Reading an Interface: A Minibinder on a Bacterial MazG-Like Protein

Our target is an NTP pyrophosphohydrolase MazG-like domain-containing protein from Bacteria, and our binder is an 85-residue minibinder. Every structure here is predicted, and every verdict on binding is computed from such structures rather than measured.

The target sequence: MEQVWEKVHEEIGELKEAEEKGVAQQIEEEIGDTLFSIVNLSRFLGVSAETALRKTNRKFTARFSLVEEELKKRGKTVEDSSLEEMDEIWNVVKNCTD
The starting binder: NNSEAERMAIKKRQMEMIFLPMYMVVKSSKKAGKEIDRIAKQAVAGEITADQTAERVEKVIKKRPESERIILYLLLAQLRAVLNQ

Structure prediction before any mutation:
Amino acid sequence: MEQVWEKVHEEIGELKEAEEKGVAQQIEEEIGDTLFSIVNLSRFLGVSAETALRKTNRKFTARFSLVEEELKKRGKTVEDSSLEEMDEIWNVVKNCTD
Amino acid sequence: NNSEAERMAIKKRQMEMIFLPMYMVVKSSKKAGKEIDRIAKQAVAGEITADQTAERVEKVIKKRPESERIILYLLLAQLRAVLNQ
């Protein structure tokens, strides 16, 4: 377990180094390595990384749908709104769904 | 006709679902937040190309503090995928 955590920290360090160099291909590779290390950690924690990510995606999508519903009540679509307005609504619906 | 109109509506929704987190990351700067919002409106309206959209978003990212840039580049990669559907 401790070695698995150390690998995650190592990959984050390598990602930071790649970002500092600014080489797009290296950044992509290190993002992949970091994600892989997190998947491996999730296995040791007894959690499916795929399932966990799907749950997070569903939560985001559900909240975005609530933002869309509130905009409809205001007579608007997302195209008629601003990101500022959507962010304000998002924070309201987030507090109601937490 | 239904498939084309539906596909375009899905694409616009997908763009907004990516632009919103971008805005949330950069909004500590009102200038950056307004610029992302402006780019989003132009892209969703079809007023700028995919390449113009990506280029303009990247210009905003490059001006942001290091702490914001990794997540913003991840969101830009997702946006590029949506733009090129």
């Amino acid at each position: 377990m401790e070695q698995v955590w150390e690998k995650v920290h190592e990959e984050i360090g390598e990602l930071k180094e790649a970002e500092e160099k600014g080489v797009a291909q290296q950044i992509e590779e290190e993002i992949g390595d970091t994600l892989f290390s997190i998947v491996n950690l999730s296995r040791f924690l007894g959690v499916s990384a795929e399932t966990a990510l799907r749950k997070t995606n569903r939560k985001f999508t559900a909240r975005f749908s609530l933002v869309e519903e509130e905009l409809k009540k205001r007579g608007k679509t997302v195209e008629d709104s601003s990101l500022e307005e959507m962010d304000e609504i998002w924070n309201v619906v987030k507090n109601c769904t937490d | 006709n239904n498939s084309e109109a539906e596909r375009m509506a899905i694409k616009k929704r997908q763009m907004e679902m990516i632009f919103l987190p971008m805005y949330m990351v950069v909004k500590s700067s009102k200038k950056a937040g307004k610029e992302i919002d402006r780019i989003a409106k132009q892209a969703v309206a079809g007023e700028i190309t995919a390449d113009q959209t990506a280029e303009r978003v990247e210009k905003v990212i490059k001006k942001r503090p290091e702490s914001e840039r990794i997540i913003l580049y991840l969101l830009l990669a997702q946006l590029r995928a949506v733009l090129n559907q």

Let's look at how the starting design sits. Helix 1 of the binder does most of the work. Its Met17, Leu20, Pro21 and Met24 lie against a greasy stretch of the target that includes Phe60, Phe64, Leu83, Met86 and Trp90. Around them, binder Lys12, Arg13 and Lys27 form salt bridges with target Glu79, Glu68 and Asp87. Helix 2 adds Asp37, whose side chain hydrogen-bonds to the backbone of target Leu83. Helix 4 reaches a second area, where binder Arg69 pairs with target Glu19, Ile70 meets Leu15 and Leu74 meets Ile31. This is our first lead, and each variant is compared with the lead of its moment.

1. The first variant carries two replacements in helix 1, glutamate in place of Pro21 and glutamine in place of Tyr23. In silico, its affinity falls far below that of the current lead, which stays. In the lead, Pro21 rests on target Phe60, and Tyr23 lies against Leu83, Glu84 and Asp87. The variant has no reliably predicted pose, so we can't read what the new side chains do. A likely factor is the loss of nonpolar and aromatic surface, but the pair can't be split here.

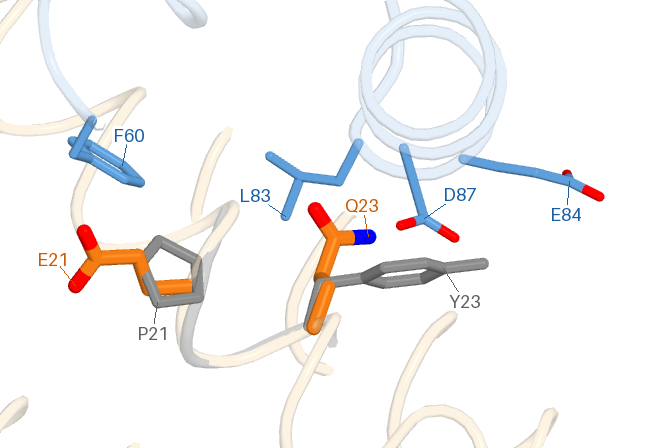
Glutamate in place of Pro21 and glutamine in place of Tyr23, laid onto the earlier design's pose near target Phe60, Leu83, Glu84 and Asp87, with old side chains gray, new ones orange and target residues blue. Throughout, dashed lines are the polar contacts of just the one model drawn; only those that persist from model to model count as bonds in the text.

2. Next, glutamate in place of Asp37, in helix 2. Predicted affinity: parity, so the lead is unchanged. Aspartate touches target Ser82 and Leu83, and its side chain hydrogen-bonds to the backbone of Leu83. Glutamate keeps all of that and adds a hydrogen bond to the backbone of Glu84. The two residues share the same charge and differ by one carbon in length, which probably explains why so little changes.

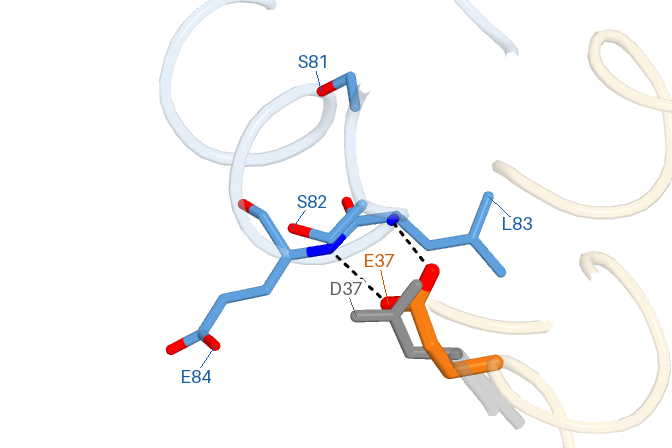
Glutamate in place of Asp37, shown with target Ser81, Ser82, Leu83 and Glu84.

3. This variant pairs lysine in place of Leu20, in helix 1, with isoleucine in place of Arg69, in helix 4. Against the target, the double replacement is predicted to perform far worse than the current lead, which we keep. Leu20 sits among target Phe64, Leu83, Met86 and Asp87, while Arg69 forms a salt bridge with Glu19. The model places the variant with no confidence. One replacement puts a charge where a greasy residue was, and the other removes a charge that had a partner. Either could hurt, and nothing here separates them.

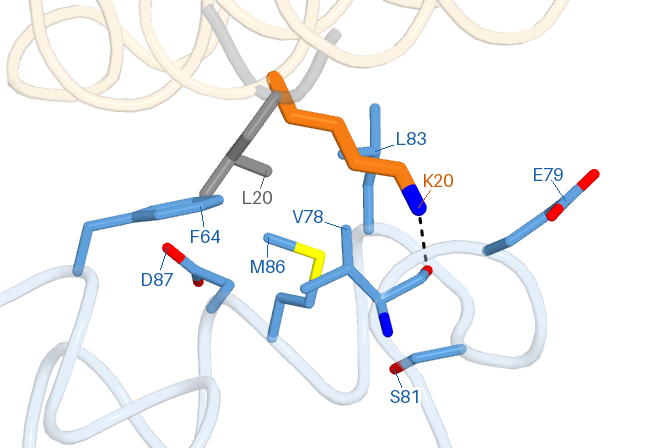
Lysine in place of Leu20, near target Phe64, Val78, Glu79, Ser81, Leu83, Met86 and Asp87.

4. Now glutamine in place of Glu16 joins lysine in place of Leu20, both in helix 1. From what the model says, this pair likely diminishes binding severely, and the lead stands. Glu16 touches only target Val78, whereas Leu20 has four target neighbors, mostly nonpolar. Again no dependable pose comes back. Lysine at position 20 is common to this variant and the last, so a charge among greasy neighbors is a reasonable suspect, though it has yet to be seen alone.

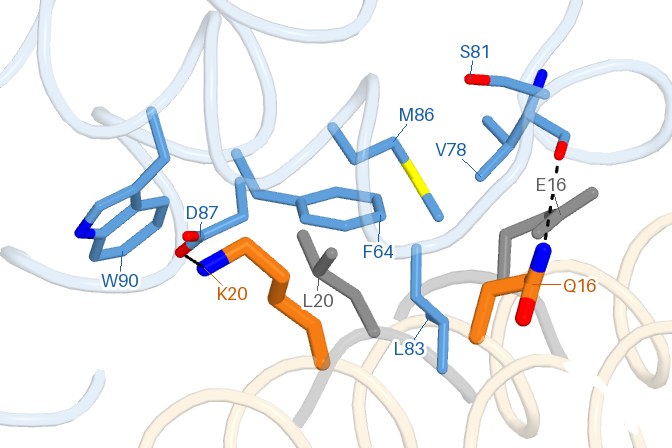
Lysine in place of Leu20 and glutamine in place of Glu16, near target Phe64, Val78, Ser81, Leu83, Met86, Asp87 and Trp90.

5. Here is a single replacement in helix 1, asparagine in place of Tyr23. Against the target it is strongly unfavorable, by prediction, and the lead doesn't move. Tyr23 lies on target Leu83, Glu84 and Asp87. With asparagine, the model settles on no trustworthy pose. This time the replacement stands alone, so the predicted loss belongs to position 23. Asparagine is smaller and has no aromatic ring, so it probably can't cover the same surface.

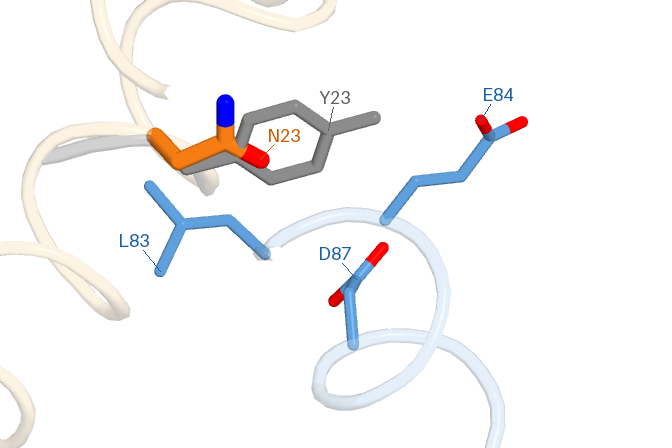
Asparagine in place of Tyr23, laid onto the earlier design's pose near target Leu83, Glu84 and Asp87.

6. The next variant has tyrosine in place of Glu16, in helix 1, and arginine in place of Tyr73, in helix 4. In silico, its affinity improves greatly over the current lead, and both replacements carry forward. Glu16 touched only target Val78. Tyr16 reaches Phe64, Val78, Glu79, Leu83 and Met86. Tyr73 had no steady target contact, while Arg73 lies along Glu19 and Ile27 and forms a salt bridge with Glu19. An aromatic ring among nonpolar residues and a positive charge beside a negative one both make sense, but the credit stays shared.

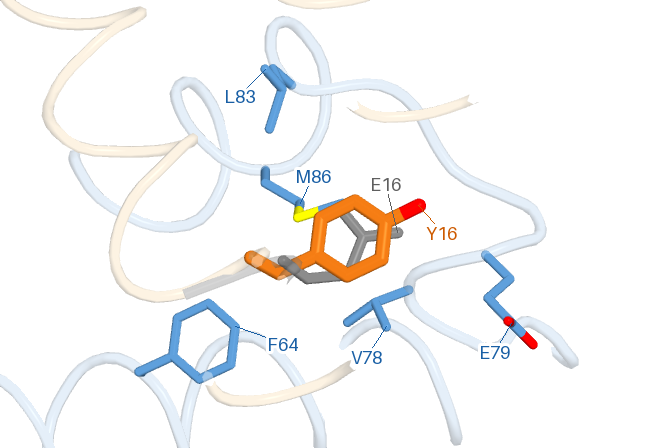
Tyrosine in place of Glu16, near target Phe64, Val78, Glu79, Leu83 and Met86.

7. Methionine in place of Ala40, in helix 2, is the whole of this variant. Predicted affinity: parity, and the lead stays as it is. Ala40 only grazes target Leu83, and Met40 makes a fuller contact with it. Meanwhile binder Tyr16 lets go of Met86, and binder Val44 lets go of Glu79. The gain in one place may simply be offset by these losses.

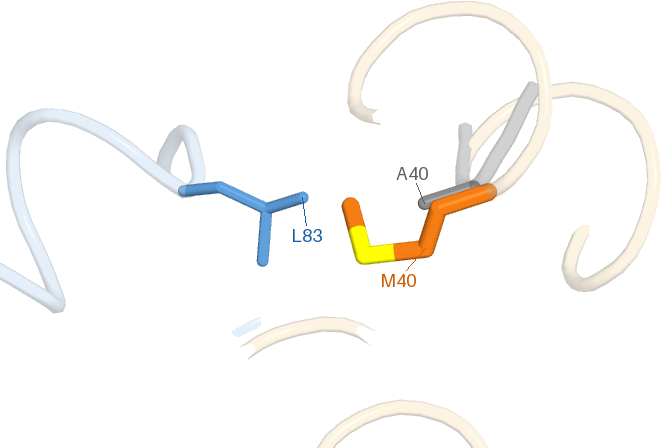
Methionine in place of Ala40, near target Leu83.

8. We turn to alanine in place of Pro21, in helix 1, together with lysine in place of Arg56, in helix 3. Against the target, this form is predicted to perform on a par with the current lead, which is retained. Ala21 still rests on target Phe60, as Pro21 did, and position 56 has no steady target contact either way. Nearby, Met24 picks up Phe60, while Met17 loses Thr61 and Leu20 loses Leu83. A small nonpolar residue seems to be enough at position 21.

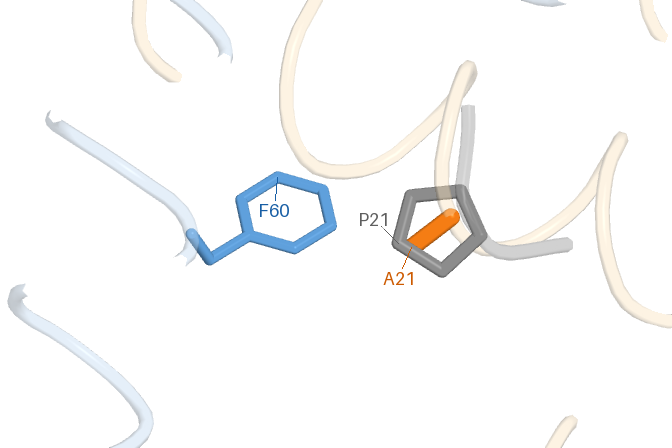
Alanine in place of Pro21, near target Phe60.

9. Two polar positions change together: alanine in place of Arg13, in helix 1, and serine in place of Asp37, in helix 2. From what the model says, the pair likely diminishes binding by a wide margin, so the lead holds. Arg13 lies on target Phe64 and Glu68, with a hydrogen bond to Ser65 and a salt bridge to Glu68. Ala13 scarcely meets Phe64 and Glu68. Ser37 keeps Leu83 but loses Ser82 and the hydrogen bond to the Leu83 backbone. Losing charged and polar partners probably matters, but the two positions can't be ranked.

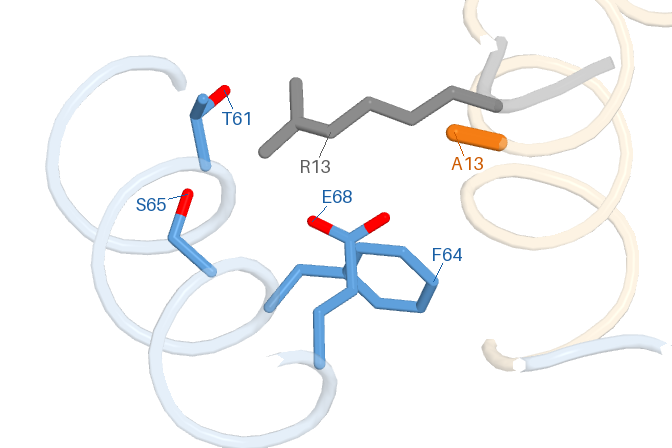
Alanine in place of Arg13, near target Thr61, Phe64, Ser65 and Glu68.

10. Methionine in place of Ala40 returns, now with phenylalanine in place of Leu74, in helix 4. Against the target the pair is favorable, by prediction, and it becomes the new lead. Met40 again lies on target Leu83, with the same small losses at Tyr16 and Val44. Leu74 touched only Ile31, and Phe74 spans Leu15, Ile31 and Leu35. Since methionine alone came out level, the larger aromatic side chain at position 74 probably supplies most of the gain, unless the two help each other.

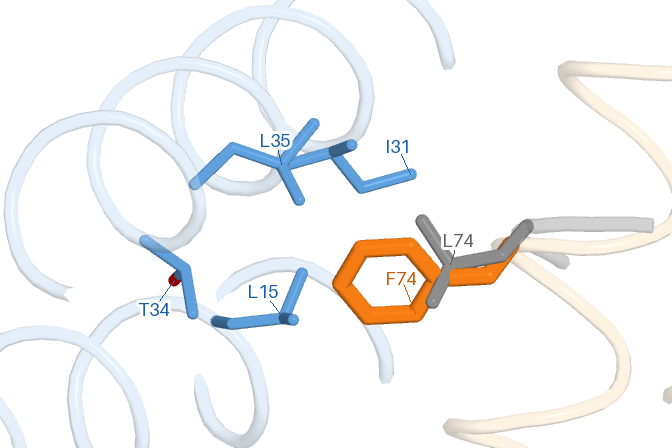
Phenylalanine in place of Leu74, near target Leu15, Ile31, Thr34 and Leu35.

11. One turn further along helix 4, we have leucine in place of Ala77. In silico, affinity improves over the current lead, and the replacement carries forward. Ala77 just brushes target Ile31, whereas Leu77 makes full contact with both Glu28 and Ile31. This is a single replacement, so the predicted gain is its own, and the larger nonpolar side chain is the likely reason.

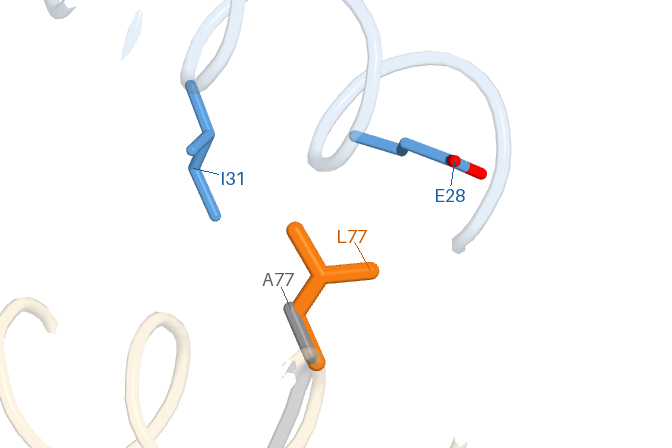
Leucine in place of Ala77, near target Glu28 and Ile31.

12. This variant combines aspartate in place of Leu20, in helix 1, with serine in place of Phe74, in helix 4. Predicted affinity: a large loss, and the lead remains. Leu20 has Phe64, Leu83, Met86 and Asp87 of the target around it, and Phe74 has Leu15, Ile31 and Leu35. No pose can be trusted for the variant. Both replacements swap greasy for polar, and aspartate also brings a negative charge near the target's own Asp87. How the loss divides is unknown.

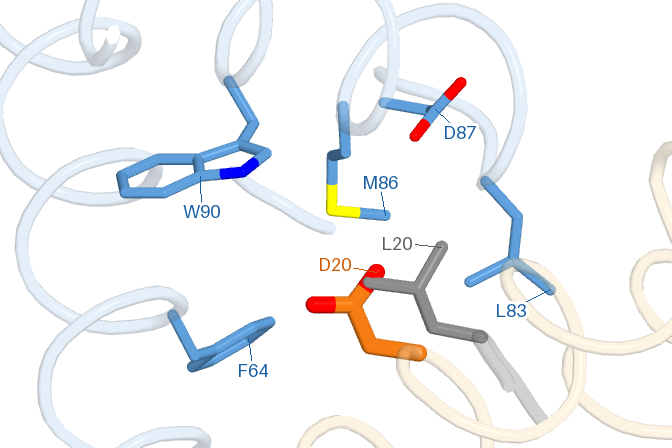
Aspartate in place of Leu20, near target Phe64, Leu83, Met86, Asp87 and Trp90.

13. Arginine in place of Tyr16, in helix 1, comes with alanine in place of Leu77, in helix 4. Against the target, this form is predicted to perform worse than the current lead, which stays. Arg16 keeps Val78 and gains a salt bridge with Glu79, but gives up Phe64. Ala77 has no steady target contact, where Leu77 had Glu28 and Ile31. Going from alanine to leucine at position 77 was a predicted gain by itself, so undoing it probably costs something. What arginine contributes remains open.

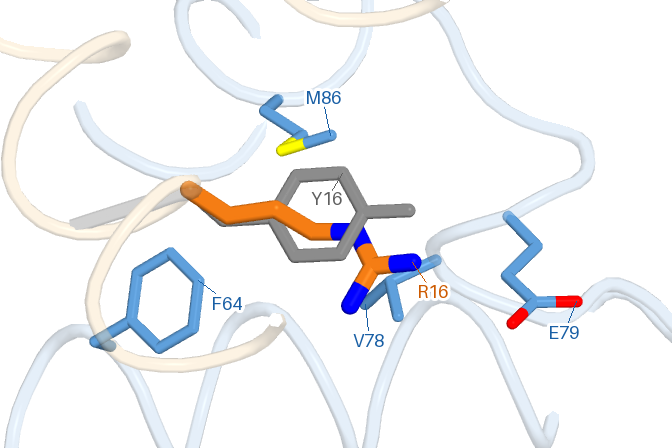
Arginine in place of Tyr16, near target Phe64, Val78, Glu79 and Met86.

14. Tryptophan in place of Ile70, in helix 4, stands alone. From what the model says, it likely diminishes binding severely, and the lead is kept. Ile70 lies on target Leu15, Lys16 and Glu19, while Trp70 keeps only Leu15. The neighboring Phe74 loses Leu15 too. Tryptophan is much bulkier than isoleucine, and it probably doesn't fit well in this spot.

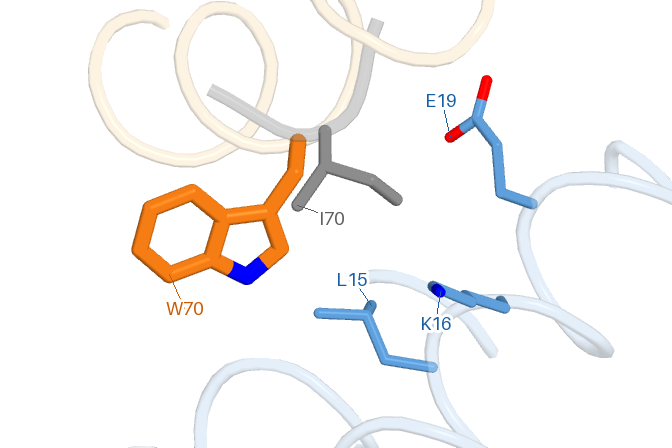
Tryptophan in place of Ile70, near target Leu15, Lys16 and Glu19.

15. Glycine in place of Lys27, in helix 1, is another single replacement. Against the target it has no predicted effect, and the lead is unchanged. Lys27 forms a salt bridge with target Asp87, and Gly27 has no steady target contact at all. The contacts alone would suggest a cost, so they don't explain this result.

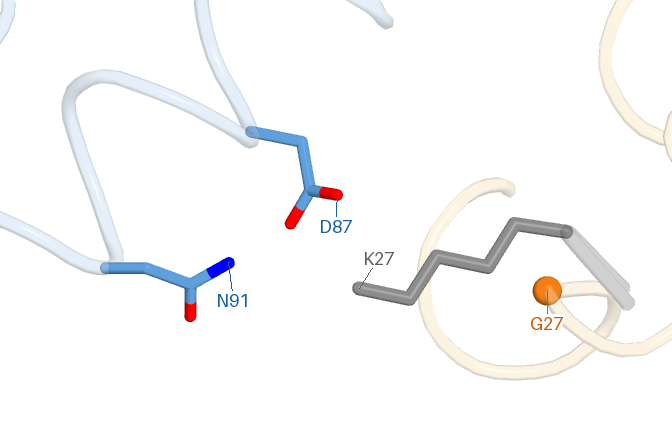
Glycine in place of Lys27, near target Asp87 and Asn91.

16. Valine in place of Ile61, in helix 3, is paired with aspartate in place of Leu77, in helix 4. In silico, affinity drops far below the current lead, which stands. Ile61 hardly met target Glu19, and Val61 doesn't hold it. Asp77 loses both Glu28 and Ile31. Around it, Ile70 loses Lys16, and Phe74 loses Leu15 and Ile31. A negative charge near target Glu28, in place of a nonpolar side chain, is a likely part of the trouble, though the two replacements came together.

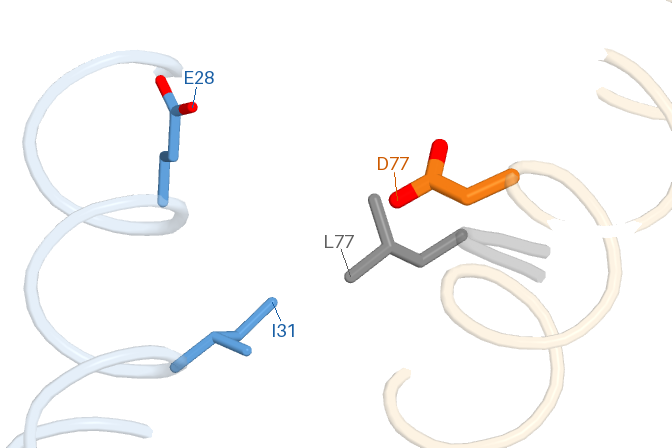
Aspartate in place of Leu77, near target Glu28 and Ile31.

17. Our last variant puts glutamate in place of Met17, in helix 1, and alanine in place of Val44, in helix 2. Predicted affinity: a loss, so the lead stays. Met17 touches target Phe60, Thr61 and Phe64, and Glu17 keeps only the two phenylalanines. Val44 was already at the edge of contact with Glu79, and Ala44 has no steady contact. Elsewhere, Met40 gains Met86. A charged side chain against two aromatic rings is a plausible weakness, but the variant doesn't isolate it.

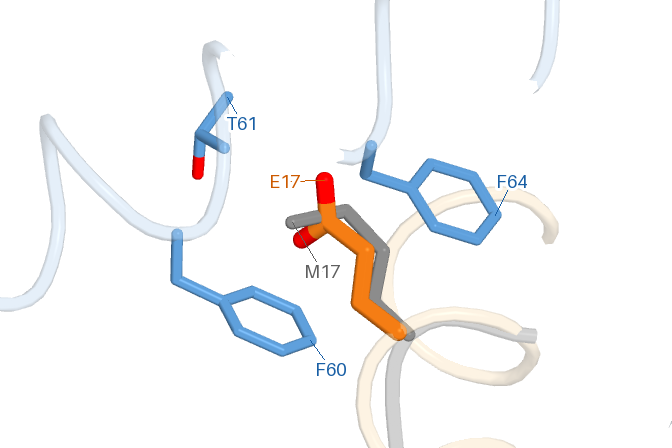
Glutamate in place of Met17, near target Phe60, Thr61 and Phe64.

The best design overall is therefore the lead that emerged from variant 11. It differs from the start by Tyr16, Met40, Arg73, Phe74 and Leu77, and its predicted affinity is far better than the starting design's.

The final binder: NNSEAERMAIKKRQMYMIFLPMYMVVKSSKKAGKEIDRIMKQAVAGEITADQTAERVEKVIKKRPESERIILRFLLLQLRAVLNQ

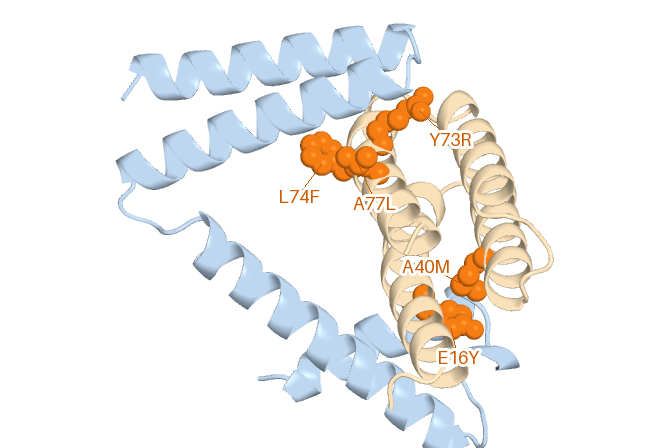
The whole final complex, with the target in pale blue, the binder in pale orange, and the side chains that differ from the start as orange spheres.

So what does this target want from a binder? The predictions favor a nonpolar face on helix 1, set against target Phe60, Phe64, Leu83 and Met86. Leucine suits position 20, since all three variants with a charge there fell far behind, though each had a second replacement. Tyrosine matters at position 23, where asparagine alone was predicted to be very costly. Position 21 seems content with a small nonpolar residue, and methionine at 17 looks preferable to glutamate, with the doubt that comes from a paired test.

On helix 4, the predictions favor filling the area around target Leu15, Glu28, Ile31 and Leu35. Leucine at 77 has the clearest support, phenylalanine at 74 has good support, and isoleucine at 70 should not give way to tryptophan. Bigger is better only where there is room.

The target's acidic residues suit positive partners on the binder, such as Arg13 with Glu68, and Arg69 and Arg73 with Glu19, although none of these was tested alone. Nor is every salt bridge essential, as Lys27 shows. At position 37, either acid serves equally well. Tyrosine at 16 came in with a large predicted gain, shared with Arg73.

What to avoid, on these predictions, is charge or small polar side chains on the greasy positions, and bulk where a modest residue already fits.